# Side-chain substitutions in a minibinder against a DUF2913 protein

The target was a DUF2913 domain-containing protein from Enterobacterales.

Target sequence: MLDKTESVTTENTTSALSHLAFCALAALGLARQDGMAGTQYAENLFLIRWLATAQKQKRFPKSVAVDINWLLERGRKHGAAGKLRQHLDSLWRSCSGNLAAQSDLFRLTYASETLKDQGWDNYVMDAHEWKSGVTLTPSLNNGFYVEKTALNAAFTQDGRHLHPVPFRIIGDTVAFIRVMTEYGLNARLVDSTPDHHTVALEPAKHCSLPNR

Starting minibinder: MTANQYINKMLRLKLFIRSPGSERQPEEKREAIRELKATAEEMVAAGFADELEELLSYFPKMREEMKKA

Here is the predicted structure of the unmutated complex.
């Protein structure tokens, strides 16, 4: 019954495929909110550029490299007729199954795991640690830090984002904002001190995949 | 609870599990892992085993954490 060794390989590929599809569709959604990618041809060009960049940067596991190549070849050869968005929608649905409704909390959790996989440190502080700043001592690693009560209060039981959540960032703050934005979250640099940058994760009225 | 409410409860618990290099309250981490496992068991008992397996496919580290508990 439990097929752990074989399941682990299949589950990693399925998870990586869902991750790829979600990120591409989220990026497209953000581009459309900014008035970009409004025609089928502009959408195809956007997705080609996004996929090519992701490939060059090696943002995704080798297990999905074949799929990225397939999508790129299809978009480049067939243009809008290659139906890249529709293929990504299909891939996301087939790899997501019954989790088709991805909450803001799901997106934050996935983005957080992505950063940790890239070697980022993270720590959920209590109120005393947050006020004292002790855990924000400079380190060799990129890091993102959040206060426990603020994080817990910011999301509904259904995972909807209600209240701004300040994150303190040590290191590559631009990369932190990029990852959060690619997952459809609204991240904004709001303050800088000698020790860290503060990035607020804010509820977005229009910052989600093509839905309201 | 609905399947979606179980899923988001597990996501919330996953976010509170601190990284190993920053642990100052290991009992708080162990309690979060115990609650994660208990929530997964409740989810299966409620008939949402398929939904749980799909969630764990997105978060393989969550599966690993529950095995250690």
């Amino acid at each position: 019954m439990l097929d752990k060794t074989e399941s682990v390989t299949t589950e990693n590929t399925t998870s990586a495929l869902s991750h790829l599809a979600f990120c591409a569709l989220a990026a497209l959604g953000l581009a459309r909110q900014d008035g970009m990618a409004g025609t089928q041809y502009a959408e195809n060009l956007f997705l080609i550029r996004w996929l090519a960049t992701a490939q060059k940067q090696k943002r995704f596991p080798k297990s999905v490299a074949v799929d990225i190549n397939w999508l790129l070849e299809r978009g480049r050869k067939h243009g809008a007729a290659g139906k890249l968005r529709q293929h990504l929608d299909s891939l996301w649905r087939s790899c997501s199954g019954n989790l088709a409704a991805q909450s803001d909390l799901f997106r934050l959790t996935y983005a957080s795991e992505t950063l940790k996989d890239q070697g980022w440190d993270n720590y959920v502080m209590d109120a005393h640690e947050w006020k004292s700043g002790v855990t924000l001592t400079p380190s060799l690693n990129n890091g993102f830090y959040v206060e426990k009560t603020a994080l817990n209060a910011a999301f509904t039981q259904d995972g909807r984002h209600l209240h701004p959540v300040p994150f303190r960032i040590i290191g590559d703050t631009v990369a932190f904002i990029r990852v959060m934005t690619e997952y459809g979250l609204n991240a904004r640099l709001v303050d800088s001190t000698p020790d860290h940058h503060t990035v607020a994760l804010e509820p977005a009225k229009h910052c989600s995949l093509p839905n309201r | 609870m609905t399947a979606n409410q179980y899923i988001n409860k597990m996501l919330r618990l996953k976010l509170f599990i601190r990284s190993p290099g920053s642990e100052r309250q290991p009992e708080e981490k162990r309690e979060a892992i115990r609650e994660l496992k208990a929530t997964a068991e409740e989810m299966v008992a409620a008939g949402f085993a398929d939904e749980l397996e799909e969630l764990l496919s997105y978060f393989p580290k969550m599966r690993e954490e529950m095995k250690k508990a």

Every structure and outcome here came from computational prediction, and none from an experiment.

## Trial 1: Glu54→Asp

In this model, Glu54→Asp appeared to leave the binder no better or worse at binding the target. Glu54, in the binder's fourth helix, had rested against target Asn98. Aspartate kept the negative charge but, being one methylene shorter, made no lasting contact. The touch on Asn98 therefore seemed to contribute little, and the starting design remained the parent for the next trial.

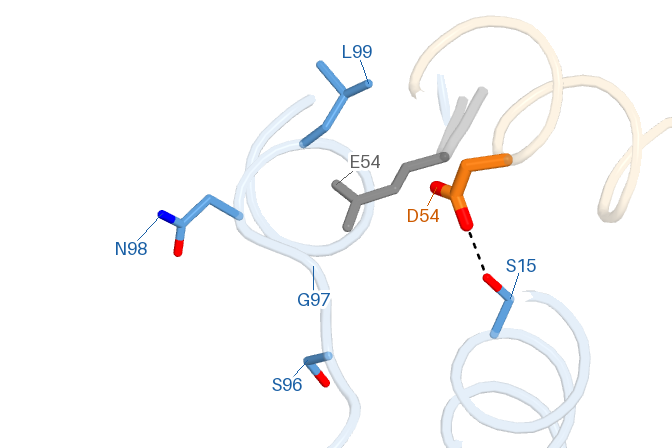
Glu54→Asp near target Ser96, Gly97, Asn98 and Leu99, with the old side chain in gray, the new one in orange and target residues in blue. Only one of the repeated predictions is pictured each time, with dashes for its possible hydrogen bonds; the text goes by what most predictions agree on, which may be fewer bonds.

## Trial 2: Arg63→Trp

In the presence of Arg63→Trp, predicted binding was diminished. Neither the arginine nor the tryptophan, in the binder's fifth helix, touched the target consistently, so the contacts did not explain the decline. A bulky aromatic ring may have suited the binder's own fold less well, but that is conjecture. Arg63 was retained.

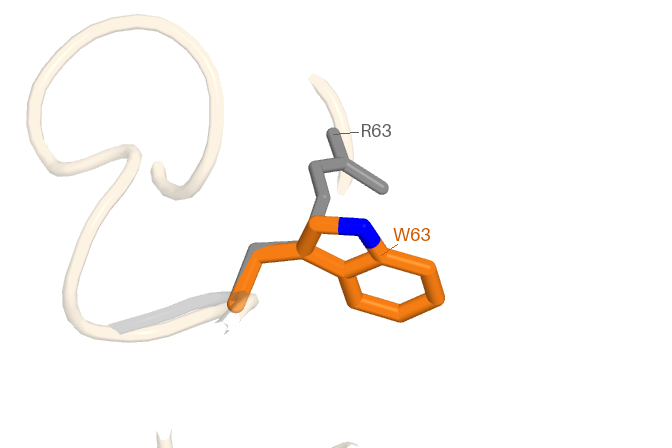
Arg63→Trp, with the old binder overlaid on the new pose and no target residue near enough to show.

## Trial 3: Pro20→Lys

Engineered into the parent, Pro20→Lys tightened predicted binding. Pro20, in the binder's second helix, had made no persistent contact. Lysine lay against Asp121 and Tyr123 on a target strand and formed a salt bridge with Asp121, while its backbone hydrogen-bonded to the backbone of target Asn122.

Proline has no backbone NH to donate and restricts the local conformation, so the gain plausibly came from both freeing the backbone and placing a positive charge beside an acid. Other contacts shifted too: binder Asn4 gained a hydrogen bond to the backbone of target Asp158, binder Arg18 paired with target Glu113, and binder Leu15 lost touch with target Leu105. This design became the parent.

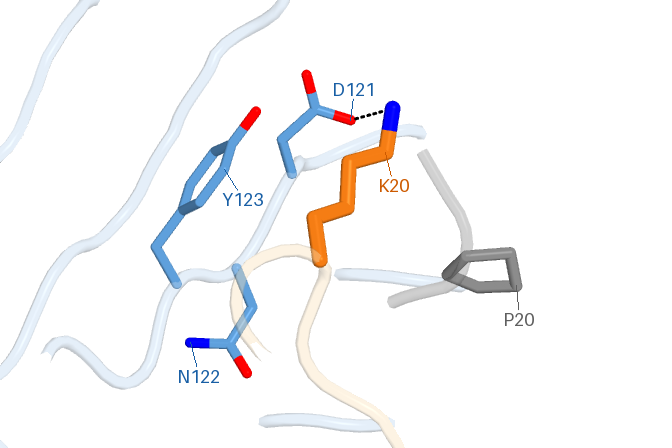
Pro20→Lys beside target Asp121, Asn122 and Tyr123, with the old binder overlaid on the new pose.

## Trial 4: Ser19→Thr

Ser19→Thr appeared to make the modelled binder worse at binding the target. Ser19, in the loop just before Lys20, had nestled against target Asn122, Tyr123 and Val124. Threonine touched target Lys116 and Asn122 and hydrogen-bonded to the Asn122 backbone, but no longer reached Tyr123 or Val124. Binder Arg18 also lost its backbone hydrogen bond to target Lys116, and binder Glu28 its salt bridge with target Lys148.

Threonine's extra methyl group branches close to the backbone and may have kept the loop from seating along the strand. Ser19 stayed.

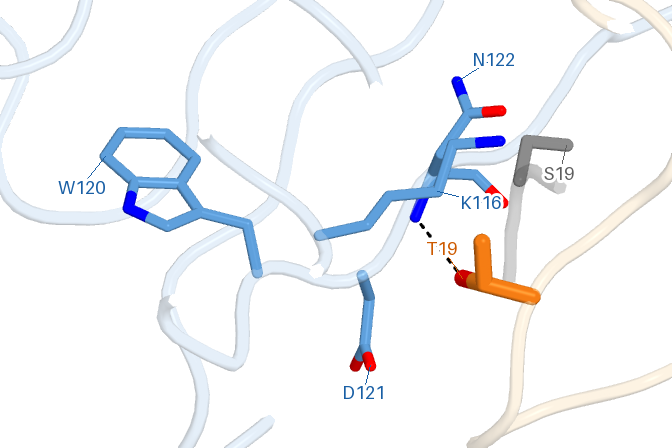
Ser19→Thr near target Lys116, Trp120, Asp121 and Asn122, with the old binder overlaid on the new pose.

## Trial 5: Asn8→Phe

With Asn8→Phe present, predicted binding was greatly diminished. From the binder's first helix, Asn8 had hydrogen-bonded to target Ser103 and the backbone of Asp158, while touching Leu105 and Gly159. Phenylalanine contacted target Leu105, Gln157 and Gly159, but its ring could replace neither hydrogen bond. Binder Asn4 also lost its bonds to target Asp158.

This site seemed to need a compact amide that could link polar groups, and added hydrophobic surface was a poor exchange. The substitution was discarded.

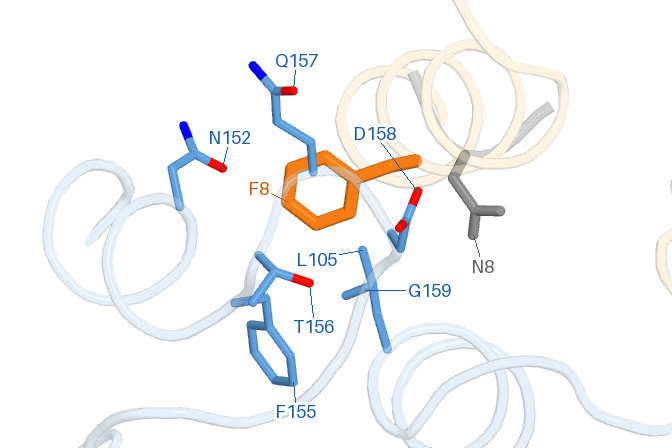
Asn8→Phe among target Leu105, Asn152 and the stretch from Phe155 to Gly159.

## Trial 6: Tyr58→Phe

Introduced into the parent, Tyr58→Phe preserved predicted binding. Tyr58, in the binder's fourth helix, had leaned on target Phe106 and Tyr110. Without the hydroxyl, the ring kept only its contact with Phe106. That aromatic pairing may have been the useful part, since the hydroxyl and the Tyr110 contact appeared dispensable. With nothing gained, the parent kept tyrosine.

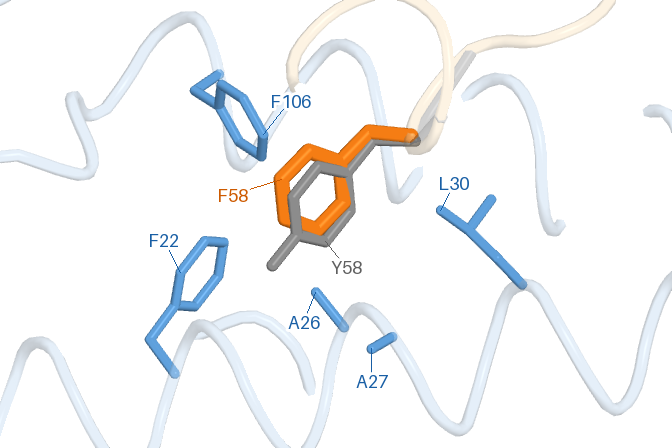
Tyr58→Phe near target Phe22, Leu30 and Phe106, with the old binder overlaid on the new pose.

## Trial 7: Glu51→Gln

In the model, Glu51→Gln left the binder about as good at binding as before. The substitution removed a negative charge from the binder's fourth helix while keeping the side chain's size. Neither residue engaged the target steadily, which probably explains why the charge mattered so little. The parent was unchanged.

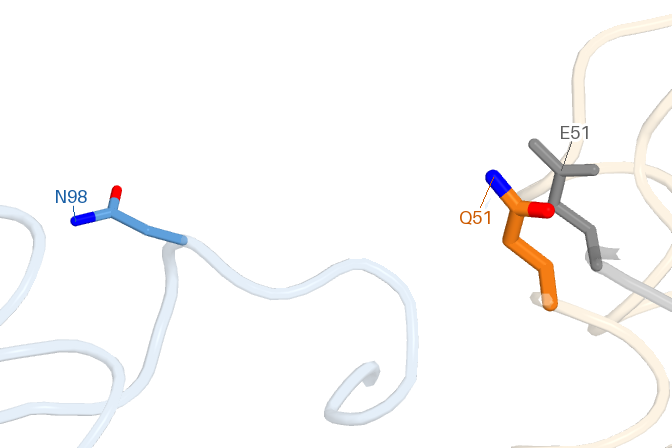
Glu51→Gln, shown with target Asn98.

## Trial 8: Met66→Ile

In the presence of Met66→Ile, predicted binding appeared unaffected. Both residues, in the binder's fifth helix, stayed clear of the target. Trading a flexible hydrophobic side chain for a branched one seemed to be tolerated here, but offered the interface nothing. Met66 was kept.

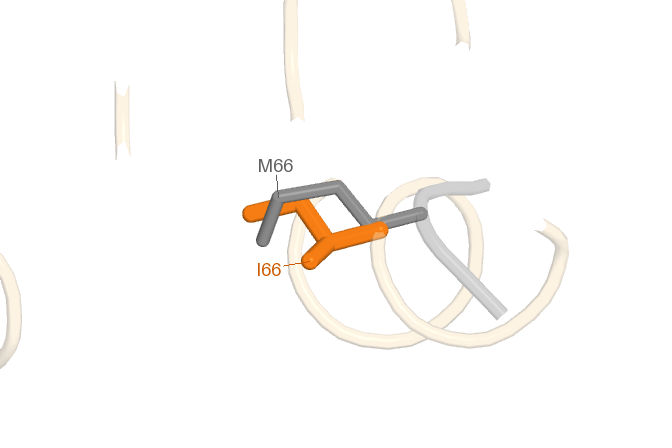
Met66→Ile, with the old binder overlaid on the new pose and no target residue within drawing range.

## Trial 9: Arg24→Met

Built into the parent, Arg24→Met loosened predicted binding. Arg24, in the binder's second helix, had formed a salt bridge with target Glu129. Methionine, long but uncharged, found no stable partner. Binder Arg18 also lost its salt bridge with target Glu113 and its backbone hydrogen bond to Lys116.

Binder Leu15 picked up contact with target Leu108, and binder Phe16 with target Leu151 and Asn152, but these did not compensate. The charge pair with Glu129 probably helped hold this part of the binder in position, and Arg24 was retained.

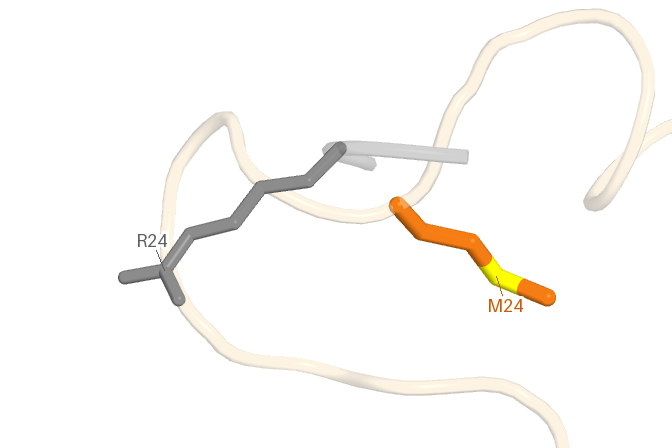
Arg24→Met, with the old binder overlaid on the new pose and no target residue close enough to appear.

## Trial 10: Leu15→Lys

In this model, Leu15→Lys appeared to leave the binder far worse at binding the target. Leu15, in the binder's first helix, had sat against target Thr109, and in the starting design also against Leu105 and Leu108. With lysine, the binder could not be placed reliably on the target, so no new contacts could be interpreted. A likely reason is the cost of stripping water from a charged amine to bury it against a largely nonpolar surface. Leucine stayed.

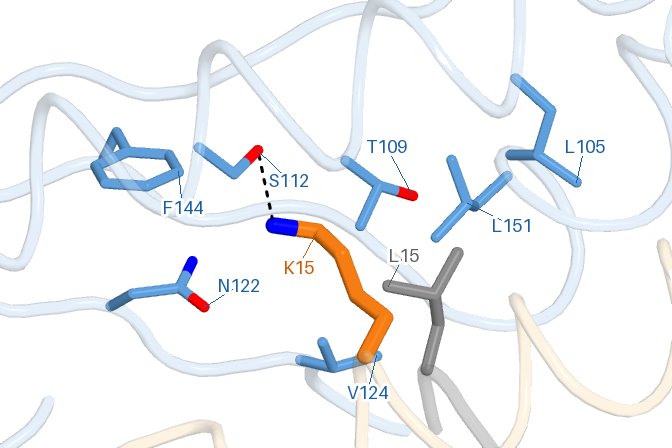
Leu15→Lys, shown with target residues including Leu105, Thr109, Val124, Phe144 and Leu151.

## Trial 11: Gln5→His

With Gln5→His in place, predicted binding was essentially unchanged. Gln5, early in the binder's first helix, had touched Gln157 in a target loop. Histidine kept that contact and added a hydrogen bond to target Asp158. However, binder Asn4 lost its bonds to Asp158, and binder Glu28 its salt bridge with target Lys148. The gains and losses may have cancelled, or these contacts may all have been minor. The substitution was not carried forward.

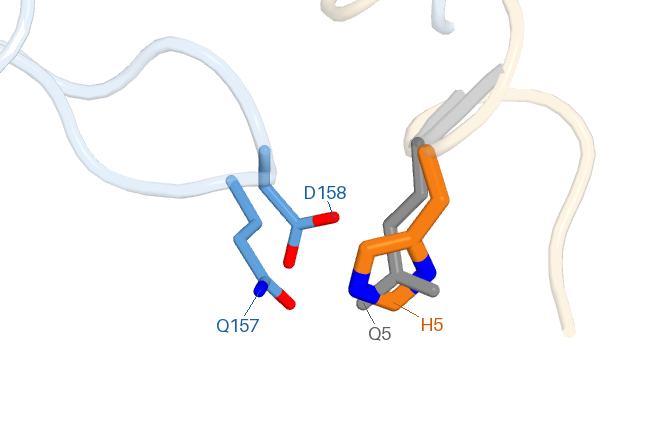
Gln5→His beside target Gln157 and Asp158.

## Trial 12: Leu11→Thr

Engineered into the parent, Leu11→Thr sharply loosened predicted binding. Leu11, in the binder's first helix, had spanned Leu105, Phe106 and Thr109 on a target helix. The shorter, more polar threonine reached only Thr109.

New contacts, including binder Ile7 with target Phe106 and binder Arg12 with target Leu105, did not make up the difference. Leucine's size and nonpolar surface seemed necessary to cover this patch, and it was retained.

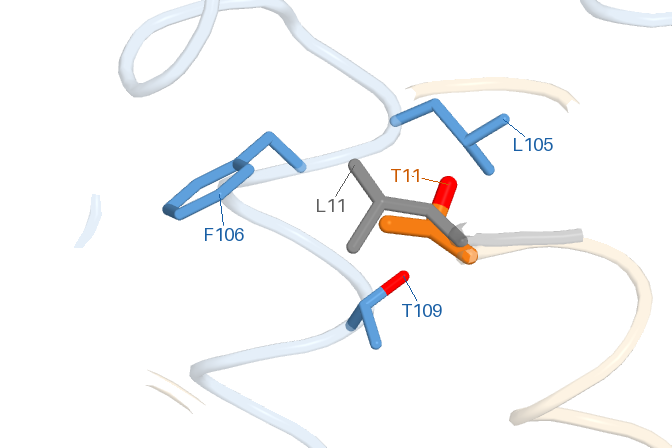
Leu11→Thr facing target Leu105, Phe106 and Thr109.

## Trial 13: Lys14→Phe

In the model, Lys14→Phe appeared to make the binder better at binding the target. Lys14, in the binder's first helix, had lain along target Thr109 and Glu113 and formed a salt bridge with the latter. Phenylalanine gave up the bridge but stayed against both residues. Binder Leu55 regained contact with target Phe106, while binder Phe16 lost touch with target Val124 and binder Asn4 lost a hydrogen bond to target Asp158.

The rigid ring probably covered the threonine methyl group and the glutamate's hydrocarbon stem better than a flexible lysine. Binder Arg18 still paired with Glu113, which may have made the lysine's charge redundant. This design, carrying Lys20 and Phe14, became the parent.

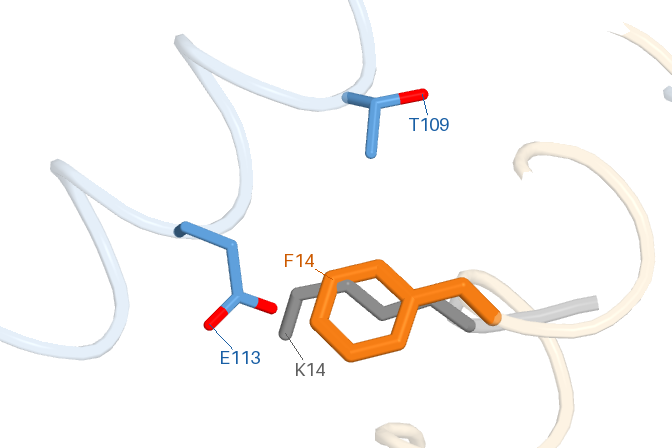
Lys14→Phe alongside target Thr109 and Glu113.

## Trial 14: Asn4→Asp

In the presence of Asn4→Asp, predicted binding appeared unaffected. Asn4, in the binder's first helix, had hydrogen-bonded to the backbone of target Asp158. Aspartate, which lacks the amide's donor group, only grazed target Gln157 and Asp158. As trial 11 had hinted, this bond seemed expendable. The parent kept Asn4.

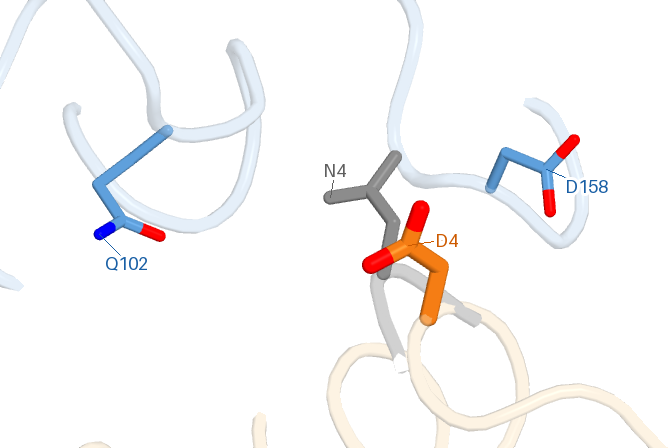
Asn4→Asp near target Gln102 and Asp158.

## Trial 15: Glu28→Arg

Introduced into the parent, Glu28→Arg preserved predicted binding. Glu28, in the binder's third helix, had formed a salt bridge with target Lys148. Arginine reversed the charge, lost that bridge and merely brushed target Asp126. Binder Arg18 gained contact with target Lys116, while binder Lys61 lost its bridge to target Asp117. Neither lost charge pair seemed essential, perhaps because water competes well for such groups. Glu28 was retained.

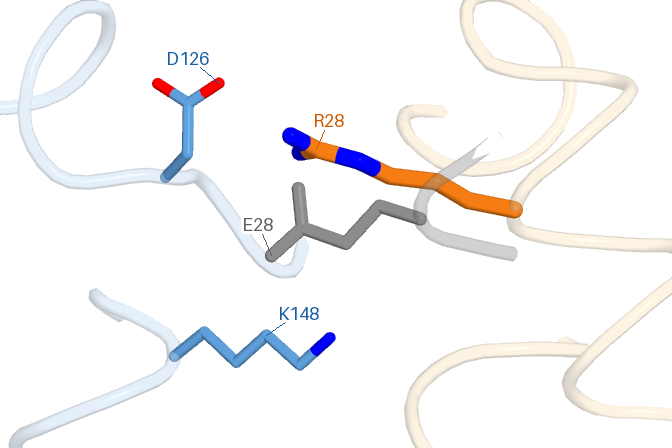
Glu28→Arg near target Asp126 and Lys148.

## The final design

The best design was the parent from trial 13, combining Pro20→Lys and Lys14→Phe. It was predicted to bind far better than the starting design, and its interface was modelled with confidence.

Final minibinder: MTANQYINKMLRLFLFIRSKGSERQPEEKREAIRELKATAEEMVAAGFADELEELLSYFPKMREEMKKA

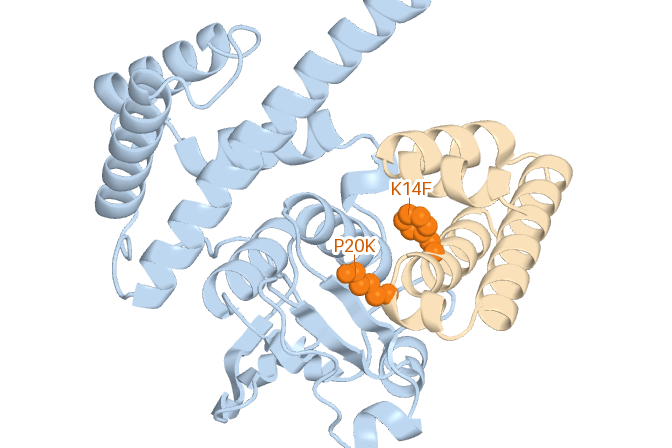
The whole final complex, with the target in pale blue, the binder in pale orange and the side chains that differ from the start as orange spheres.

## What this target wants from a binder

The predictions favored nonpolar cover for the target helix bearing Leu105, Phe106, Thr109 and Glu113. In the binder, that meant leucine at positions 11 and 15 and phenylalanine at 14. A small polar residue at 11 or a lysine at 15 was very costly. Binder Leu55, Tyr58 and Phe59 also met target Phe106. Of these, only position 58 was varied, and either tyrosine or phenylalanine served.

Around that patch, the predictions favored well-placed polar groups. Binder Asn8 linked target Ser103 to the Asp158 backbone, and a bulky aromatic was a poor replacement. Binder Arg12 bonded to the backbone of target Asn152, Phe155 and Thr156, though its importance went untested. Along the target strand from Asp121 to Val124, the binder did best with a small serine rather than threonine at 19, and lysine rather than proline at 20. Position 24 favored a positive side chain able to reach target Glu129.

Binder positions 4, 5, 28, 51, 54 and 66 tolerated the substitutions tried without predicted benefit, while tryptophan at 63 was disfavored despite lying off the interface. Overall, the predictions favored preserving Asn8, Leu11 and Leu15 above all, and judging each salt bridge individually, since those from Lys20 and Arg24 appeared useful while those from Lys14 and Glu28 could be given up.